Mutating a nanobody against DesR

The target is the two-component system response regulator DesR from Arthrobacter.

Target sequence: MSIRLVIADDQALVRGALAALLGLEPDIEVVAELGDGTGVAAAVVEHSADVAMLDVEMPGLDGISAAAAVRRAAPSCRVLMVTTFGRPGYLKRAMQAGASGFVVKDTPARQLAEAVRRVHQGLRVVDPVLAAESLTAGDSPLTEREGEVLKAAYDGGTVADIAKSAMLSEGTVRNYLSAAMAKTGGRTRAEAVRIAEDNGWLL

Starting nanobody, numbered sequentially rather than by an antibody scheme: QVQLVESGGGLVQAGGSLRLSCAASGFTIKDKYAAWYRQAPGKEREWVAAIEKYISRKKYADSVKGRFTISRDNAKNTVYLQMNSLKPEDTAVYYCYVLGDWDYWGQGTQVTVSA

Structure prediction before any mutation:
Amino acid sequence: MSIRLVIADDQALVRGALAALLGLEPDIEVVAELGDGTGVAAAVVEHSADVAMLDVEMPGLDGISAAAAVRRAAPSCRVLMVTTFGRPGYLKRAMQAGASGFVVKDTPARQLAEAVRRVHQGLRVVDPVLAAESLTAGDSPLTEREGEVLKAAYDGGTVADIAKSAMLSEGTVRNYLSAAMAKTGGRTRAEAVRIAEDNGWLL
Amino acid sequence: QVQLVESGGGLVQAGGSLRLSCAASGFTIKDKYAAWYRQAPGKEREWVAAIEKYISRKKYADSVKGRFTISRDNAKNTVYLQMNSLKPEDTAVYYCYVLGDWDYWGQGTQVTVSA
């Protein structure tokens, strides 16, 4: 019968437009809309959703974390990631979290509807250009600690601020930053963050 | 039994402060994503603040930056929201959220800010 679809996207206009356009399809029913990844797994269970369509970057809980929660709570529900930025590291992490598909958000609505149908049928749906890029840049060279420290420094955190927040010494924080710069090849913190973000190694 | 219990809500005049607490039982909050959400009557629930799992990096909605501070105390297994310079627009039910094995929500605590 109808594919029961949950949509999570933090941009209310984009979320509303996707729900309206996909809801025009005779075989797709949008059963819930959420503004971030929080509560997606609960909504999937509550509404017996067949597919969850999740944005990656959301201010509250991110979509990759939400995909993992859906996998645990409702393993029969398929997850389709839809992202503004098709980053190879996002693809890798999404697939590891149990996503069945990964497409960019500027995909035409007809193709998004087809992606929903294909993942519901048990197929994988991945943008072929992004899949190829993931072969070389999908694995992050950063540890979780290194990535978090690098991002905190980029967001304006001083070494002292980060050390206090993380309950680490300033020397340890500097070591994480130095390692992150070396591993990304960035010559500055800003360059290291940019390289890591462009590759999808930070969330 | 897993439980999140919020406290510290109440009535306060604009410009005042409140500190919300969210005590967790049945699991530990250490190294877990925690957040505060709020819902005003007739509005969608909205994210307010979050604390990340490993280095406790803190994030805030634009509407509360500079006024609200999220924190946690692992020894007390509790998440806090310090709310300063409160405005009538901050009036809502505030919910604690922690991502453990599942999505865990508190029952909510009312905050009312009078003009």
């Amino acid at each position: 019968m109808s594919i029961r679809l949950v949509i999570a996207d933090d941009q209310a206009l984009v979320r509303g437009a996707l729900a309206a356009l996909l809801g025009l399809e005779p075989d797709i029913e949008v059963v819930a809309e959420l503004g971030d990844g929080t509560g997606v797994a609960a909504a999937v269970v509550e509404h017996s959703a067949d597919v969850a369509m999740l944005d990656v970057e959301m201010p509250g809980l991110d979509g990759i974390s939400a995909a993992a929660a859906v996998r645990r709570a409702a393993p029969s529900c398929r997850v389709l990631m839809v992202t503004t930025f098709g980053r190879p590291g996002y693809l890798k992490r999404a697939m590891q979290a149990g996503a069945s598909g990964f497409v960019v958000k500027d995909t035409p609505a007809r193709q998004l509807a087809e992606a929903v149908r294909r993942v519901h049928q048990g197929l994988r749906v991945v943008d072929p250009v992004l899949a190829a890029e993931s072969l070389t840049a999908g694995d992050s060279p950063l540890t979780e600690r290194e990535g978090e420290v690098l991002k905190a420094a980029y967001d304006g955190g001083t070494v002292a601020d980060i050390a206090k927040s993380a309950m680490l010494s300033e020397g340890t924080v500097r070591n994480y930053l130095s390692a992150a710069m070396a591993k990304t090849g960035g010559r500055t913190r800003a360059e290291a963050v940019r390289i890591a973000e462009d590759n999808g190694w930070l969330l | 039994q897993v439980q999140l219990v919020e406290s510290g809500g109440g009535l306060v005049q604009a410009g005042g402060s409140l500190r919300l607490s969210c005590a967790a039982s049945g699991f530990t909050i250490k190294d877990k994503y925690a957040a505060w959400y709020r819902q005003a009557p007739g509005k969608e629930r909205e994210w307010v603040a979050a604390i990340e799992k490993y280095i406790s990096r803190k994030k805030y909605a634009d509407s509360v930056k500079g006024r609200f501070t999220i924190s946690r105390d692992n020894a007390k297994n509790t998440v806090y929201l310090q709310m300063n310079s409160l405005k009538p627009e901050d009036t809502a039910v505030y919910y604690c959220y922690v991502l453990g094995d599942w999505d865990y929500w508190g029952q909510g605590t009312q905050v009312t800010v009078s003009a």

All structures and binding outcomes here come from computation, not experiment.

Trial 1 makes Y33R in CDR1 and I55V in CDR2. Tyr33 hydrogen-bonds to the backbone of target Gly60 and Leu61, while Ile55 rests on target Glu148, Val149 and Ala166. Is predicted binding weaker or stronger than at the starting baseline?

Result: Much weaker, with no reliable placement on the target. Arginine may fit Tyr33's site poorly, but the mutations are not separated.

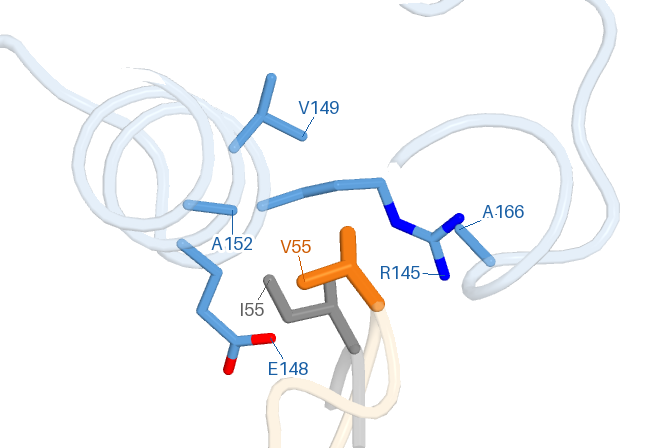
I55V near target Glu148, Val149 and Ala166, with the old side chain gray, the new one orange and target residues blue. In every panel, a dashed line is a polar contact in that particular model; only those that persist from model to model count as bonds in the text.

Trial 2 makes Y97K and D103N in CDR3. Tyr97 lies against target Thr38, and Asp103 grazes target Gly39, Ala41 and Ala42. Is the pair worth keeping?

Result: No, predicted binding declines sharply and the pose is uncertain. Lysine may be a poor substitute for a flat ring against Thr38.

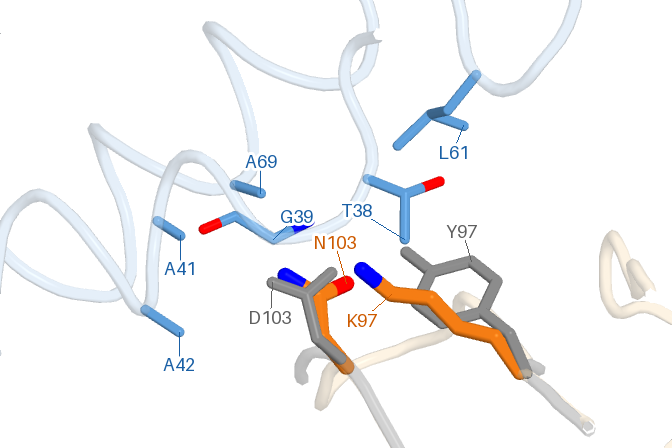
Y97K and D103N overlaid on the baseline pose, near target Thr38, Gly39 and Ala42.

Trial 3 combines R57Y in CDR2 with Y97F. Arg57 forms a salt bridge with target Asp155, and Tyr97 contacts target Thr38. Is the effect on predicted affinity positive, negative or null?

Result: Negative, with no dependable pose. Losing either the arginine's charge or the tyrosine's hydroxyl could be responsible.

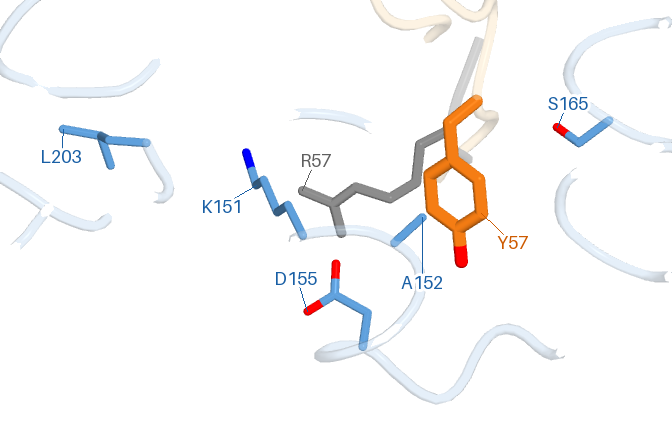
R57Y near target Lys151, Ala152 and Asp155.

Trial 4 makes Y54I in CDR2 and D103E. Tyr54 leans on target Glu144 and Glu148, while Asp103 only skims the target. What happens to predicted affinity?

Result: It rises, and this variant becomes the baseline. Ile54 also reaches target Arg145, and Glu103, probably through its extra length, hydrogen-bonds to the backbone of target Gly39 and Ala42. Binder Arg57 gains bonds to target Glu148 and Leu203, while Ile55 loses its backbone bond to Glu148. Either mutation could drive the gain.

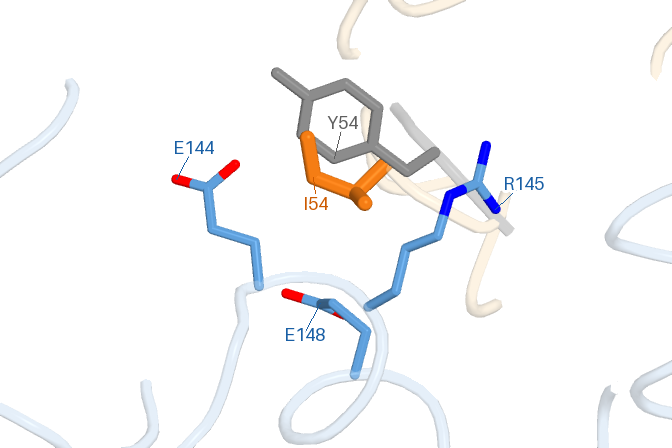
Y54I beside target Glu144, Arg145 and Glu148.

Trial 5 makes I54L and, in CDR3, L99I. Ile54 covers target Glu144, Arg145 and Glu148, and Leu99 touches target Leu61. Should this variant bind more weakly or more strongly?

Result: Far more weakly, by prediction, with no trustworthy pose. Both swaps only move a branch point, suggesting that shape matters at one or both sites.

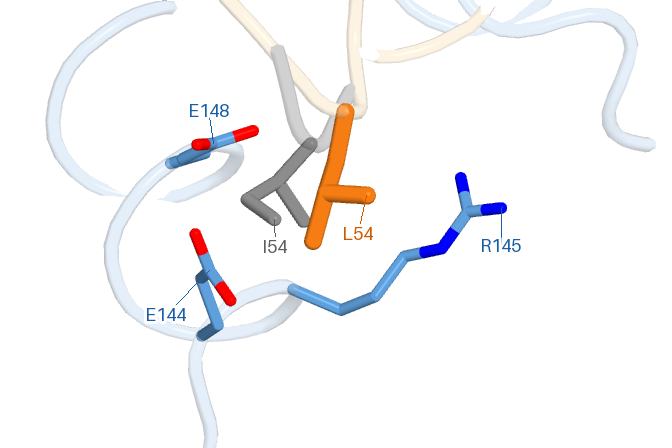
I54L beside target Glu144, Arg145 and Glu148.

Trial 6 makes I55Y and, in CDR3, W102I. Ile55 sits against target Glu148, Val149 and Ala166, and Trp102 against target Ala73. Are these worth adopting?

Result: No, predicted binding drops steeply and the placement is unresolved. Tyrosine may crowd its site, or isoleucine may cover too little of tryptophan's.

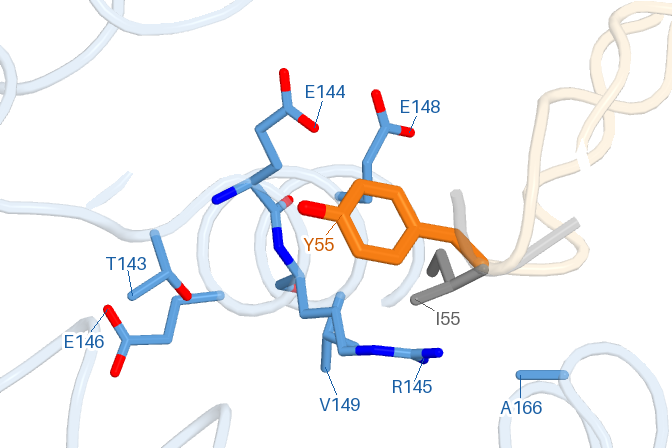
I55Y overlaid on the baseline pose, near target Glu148, Val149 and Ala166.

Trial 7 makes E52K in CDR2, where Glu52 just brushes target Glu148. Is the predicted effect positive, negative or null?

Result: Positive, and Lys52 joins the baseline. It forms a salt bridge with Glu148 and a hydrogen bond to target Leu203's backbone, while binder Lys59 gains one to target Pro59's backbone. Turning repulsion into attraction is the likely reason.

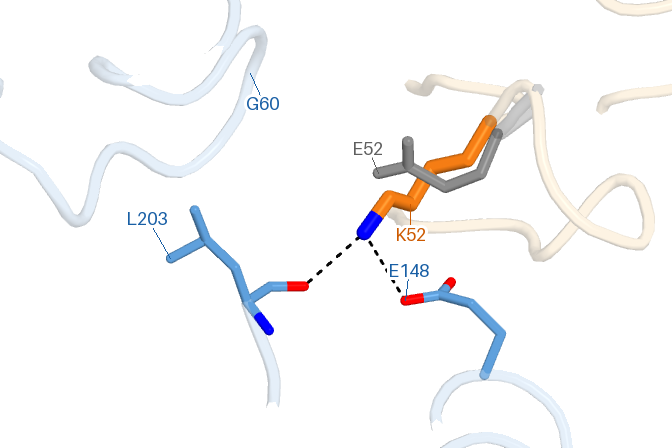
E52K with target Gly60, Glu148 and Leu203.

Trial 8 makes I55V and K59T in CDR2. Ile55 contacts target Arg145, Glu148, Val149 and Ala166, and Lys59 bonds to target Pro59's backbone. How does predicted affinity respond?

Result: It holds about steady, so the baseline stays. Val55 keeps the same neighbors, Thr59 makes no lasting contact, and Lys52 loses its salt bridge, while binder Ser56 settles against target Ser165. Valine seems tolerated, which points toward Y33R as the problem in trial 1.

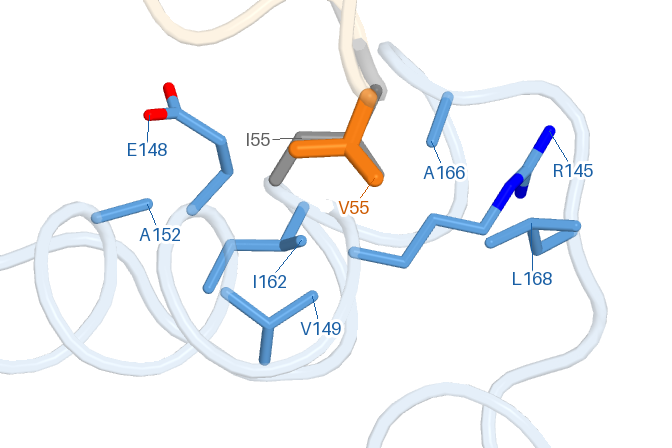
I55V near target Arg145, Glu148, Val149 and Ala166.

Trial 9 makes G100A in CDR3, where Gly100 is only marginally in contact with target Arg72. Is modelled binding weaker or stronger?

Result: Probably neither, and the baseline is unchanged. Ala100 remains at the fringe of Arg72, apparently with little for its methyl to touch.

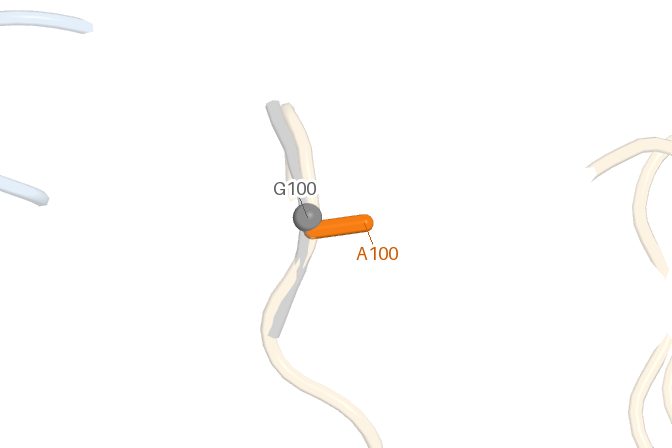
G100A, with no target residue close enough to draw.

Trial 10 makes I54K and I55F. These isoleucines together cover target Glu144, Arg145, Glu148, Val149 and Ala166. Is the pair worth keeping?

Result: No, predicted binding falls heavily. Lys54 touches only Glu144, Phe55 loses Val149 and Ala166, and binder Lys52 and Arg57 lose their salt bridges to Glu148. The longer side chains may unseat the loop, despite lysine's suitable charge.

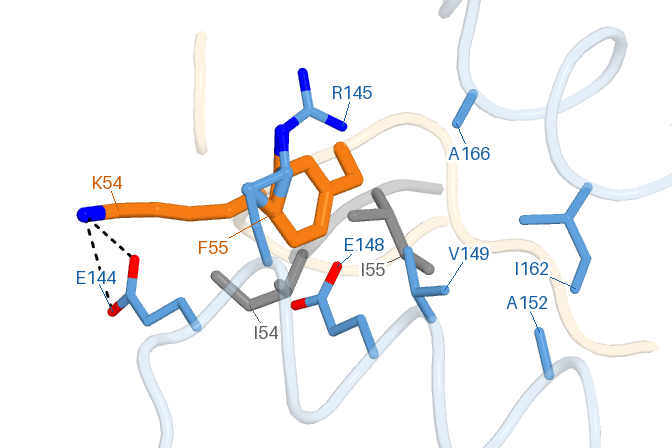
I54K and I55F near target Glu144, Arg145, Glu148 and Val149.

Trial 11 combines K53P in CDR2 with G100A. Lys53 has no persistent target contact, and Gly100 grazes target Arg72. Is the predicted effect positive, negative or null?

Result: Positive, and both enter the baseline. Neither position gains a contact, but binder Leu99 now reaches target Ala69, and Trp102 reaches target Val45. Since G100A alone was neutral, proline is the likelier contributor, perhaps by stiffening CDR2, though the contacts do not show how.

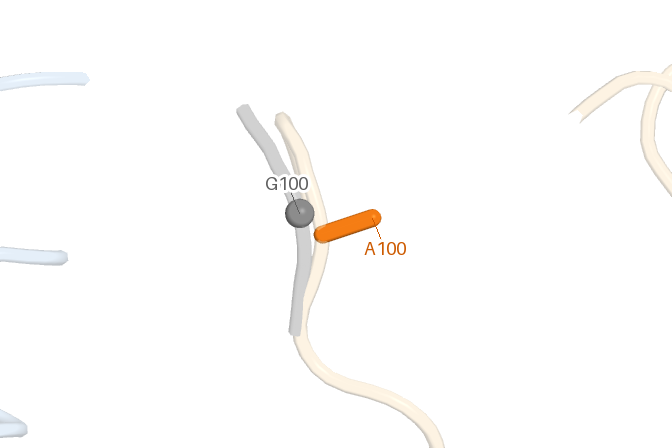
G100A, with no target residue near enough to appear.

Trial 12 makes S56E in CDR2 and Y97E. Ser56 rests on target Ser165, and Tyr97 on target Thr38. What happens to predicted affinity?

Result: It falls steeply, and no credible pose emerges. Added negative charge may be unwelcome on a surface already carrying several acidic residues.

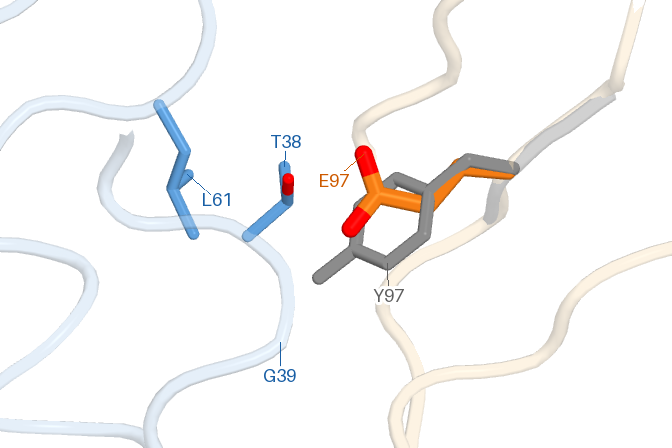
Y97E overlaid on the baseline pose, near target Thr38, Gly39 and Leu61.

Trial 13 makes E103W. Glu103 hydrogen-bonds to the backbone of target Gly39, Ala41 and Ala42. Would the variant be expected to bind more weakly or more strongly?

Result: Much more weakly. Trp103 lies against target Ala41, Ala42, Val45 and Ala73, but the backbone bonds vanish and binder Trp102 loses Val45. Nonpolar contact apparently cannot replace a carboxylate accepting hydrogen bonds at the start of a helix.

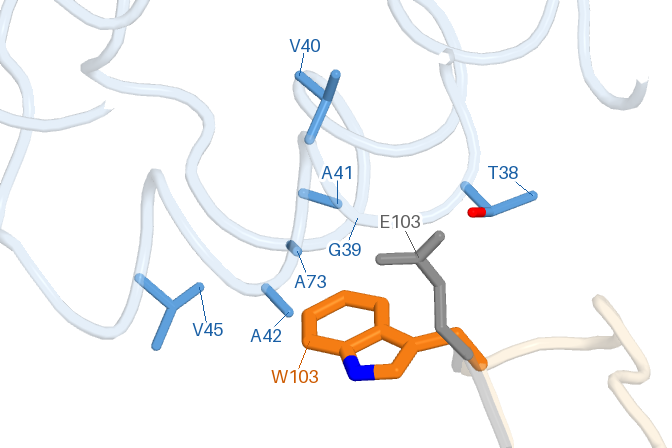
E103W near target Gly39, Ala41, Ala42 and Val45.

Trial 14 makes I55L and R57E. Ile55 touches target Glu148, Val149 and Ala166, while Arg57 bonds to Glu148 and target Leu203's backbone. Are these worth adopting?

Result: No, predicted binding declines greatly. Leu55 slips off Val149 and Ala166, Glu57 merely touches Glu148, and Lys52's salt bridge disappears. Charge repulsion and poorer fit may both contribute.

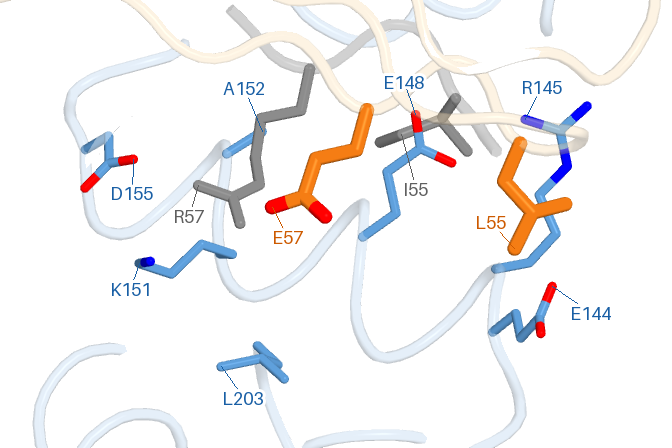
I55L and R57E near target Arg145, Glu148 and Asp155.

Trial 15 makes S56T and W102Y. Ser56 contacts target Ser165, and Trp102 spans target Ala42, Val45 and Ala73. Is the predicted effect positive, negative or null?

Result: Strongly negative. Thr56 gains hydrogen bonds to Ser165, but Tyr102 holds no stable contact and binder Leu99 leaves target Ala69. Losing tryptophan's broad ring is the more plausible cause, though it is not isolated.

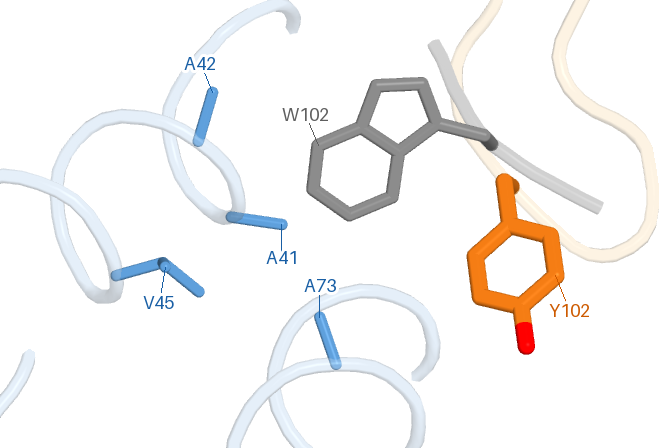
W102Y near target Ala42, Val45 and Ala73.

Trial 16 makes I54F, replacing the isoleucine that lies across target Glu144, Arg145 and Glu148. What becomes of predicted affinity?

Result: It falls. Phe54 keeps only Glu144. Like the original tyrosine, it misses Arg145, suggesting that isoleucine's compact, branched shape fits this helix better than a ring.

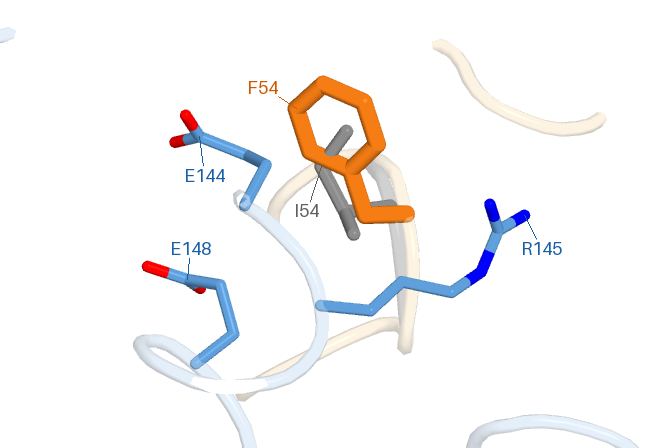
I54F beside target Glu144, Arg145 and Glu148.

Trial 17 makes K52E and S56G. Lys52 bonds to target Glu148 and Leu203, and Ser56 touches target Ser165. Is predicted binding weaker or stronger?

Result: Far weaker. Gly56 bonds to Ser165 through its backbone, but Glu52 puts like charge beside Glu148, and binder Leu99 and Trp102 lose contacts. Repulsion fits trial 7, although glycine's flexibility may add to the loss.

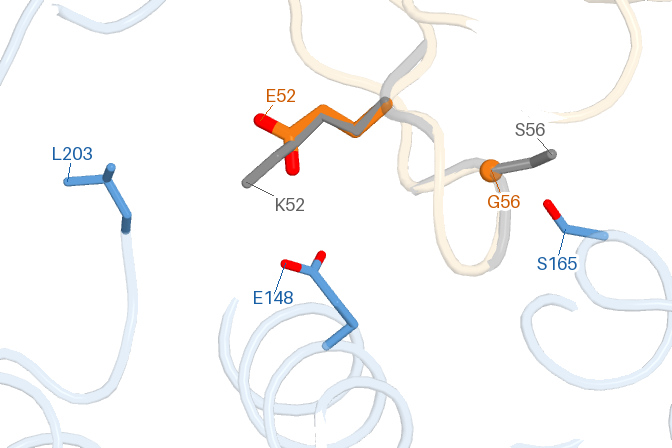
K52E and S56G with target Glu148, Ser165 and Leu203.

Trial 18 makes R57W and E103N. Arg57 bonds to target Glu148 and Leu203, and Glu103 to the backbone of target Gly39, Ala41 and Ala42. Is the pair worth keeping?

Result: No, predicted binding worsens greatly. Trp57 spreads toward target Ile162 and Ser165 and hydrogen-bonds to target Asp155, while Asn103 hardly reaches the target. The new contacts seem not to repay the loss of the two charged anchors.

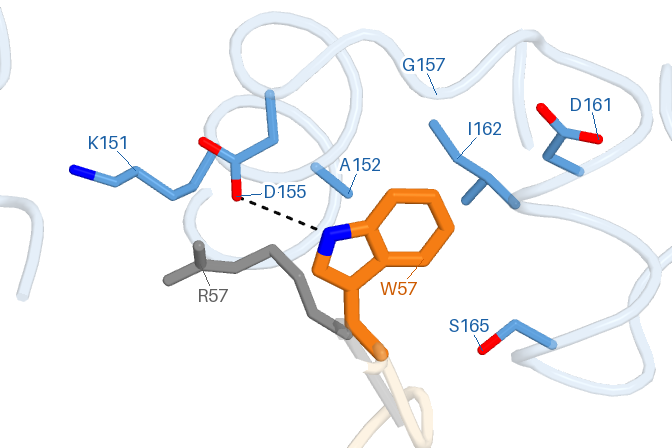
R57W near target Asp155, Ile162 and Ser165.

The best design is the baseline from trial 11, carrying E52K, K53P, Y54I, G100A and D103E. It is predicted to bind far better than the start, with a confidently modelled interface.

Final sequence: QVQLVESGGGLVQAGGSLRLSCAASGFTIKDKYAAWYRQAPGKEREWVAAIKPIISRKKYADSVKGRFTISRDNAKNTVYLQMNSLKPEDTAVYYCYVLADWEYWGQGTQVTVSA

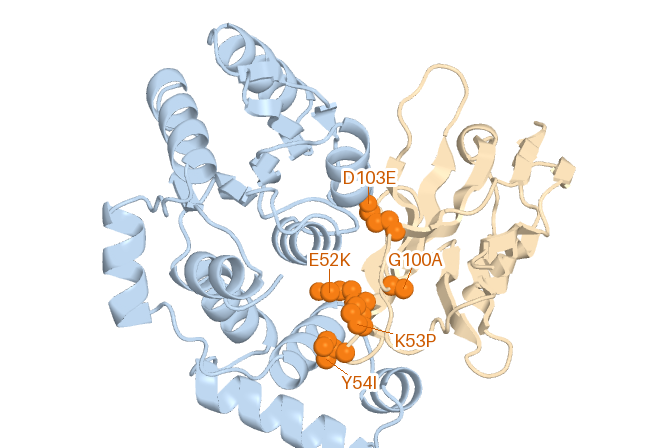
The final complex, with the target pale blue, the binder pale orange and the mutated side chains as orange spheres.

In CDR2, the predictions favor positive charge from Lys52 and Arg57 facing target Glu148 and the backbone of Leu203. They favor isoleucine at binder position 54, against target Glu144 and Arg145, and isoleucine or valine at 55, against target Val149 and Ala166. Pro53 may help indirectly.

In CDR3, they favor Glu103 for the target backbone at Gly39, Ala41 and Ala42, and Trp102 over target Ala42, Val45 and Ala73. Binder Tyr33, Tyr97 and Leu99 appear worth retaining around target Thr38, Gly60 and Leu61, though each was changed only in pairs. The framework contacts from Tyr37, Glu44 and Trp47 persist untested.

The predictions disfavor acidic residues near target Glu148, rings at binder positions 54 and 55, smaller side chains at 102, and trading Glu103's hydrogen bonds for bulk.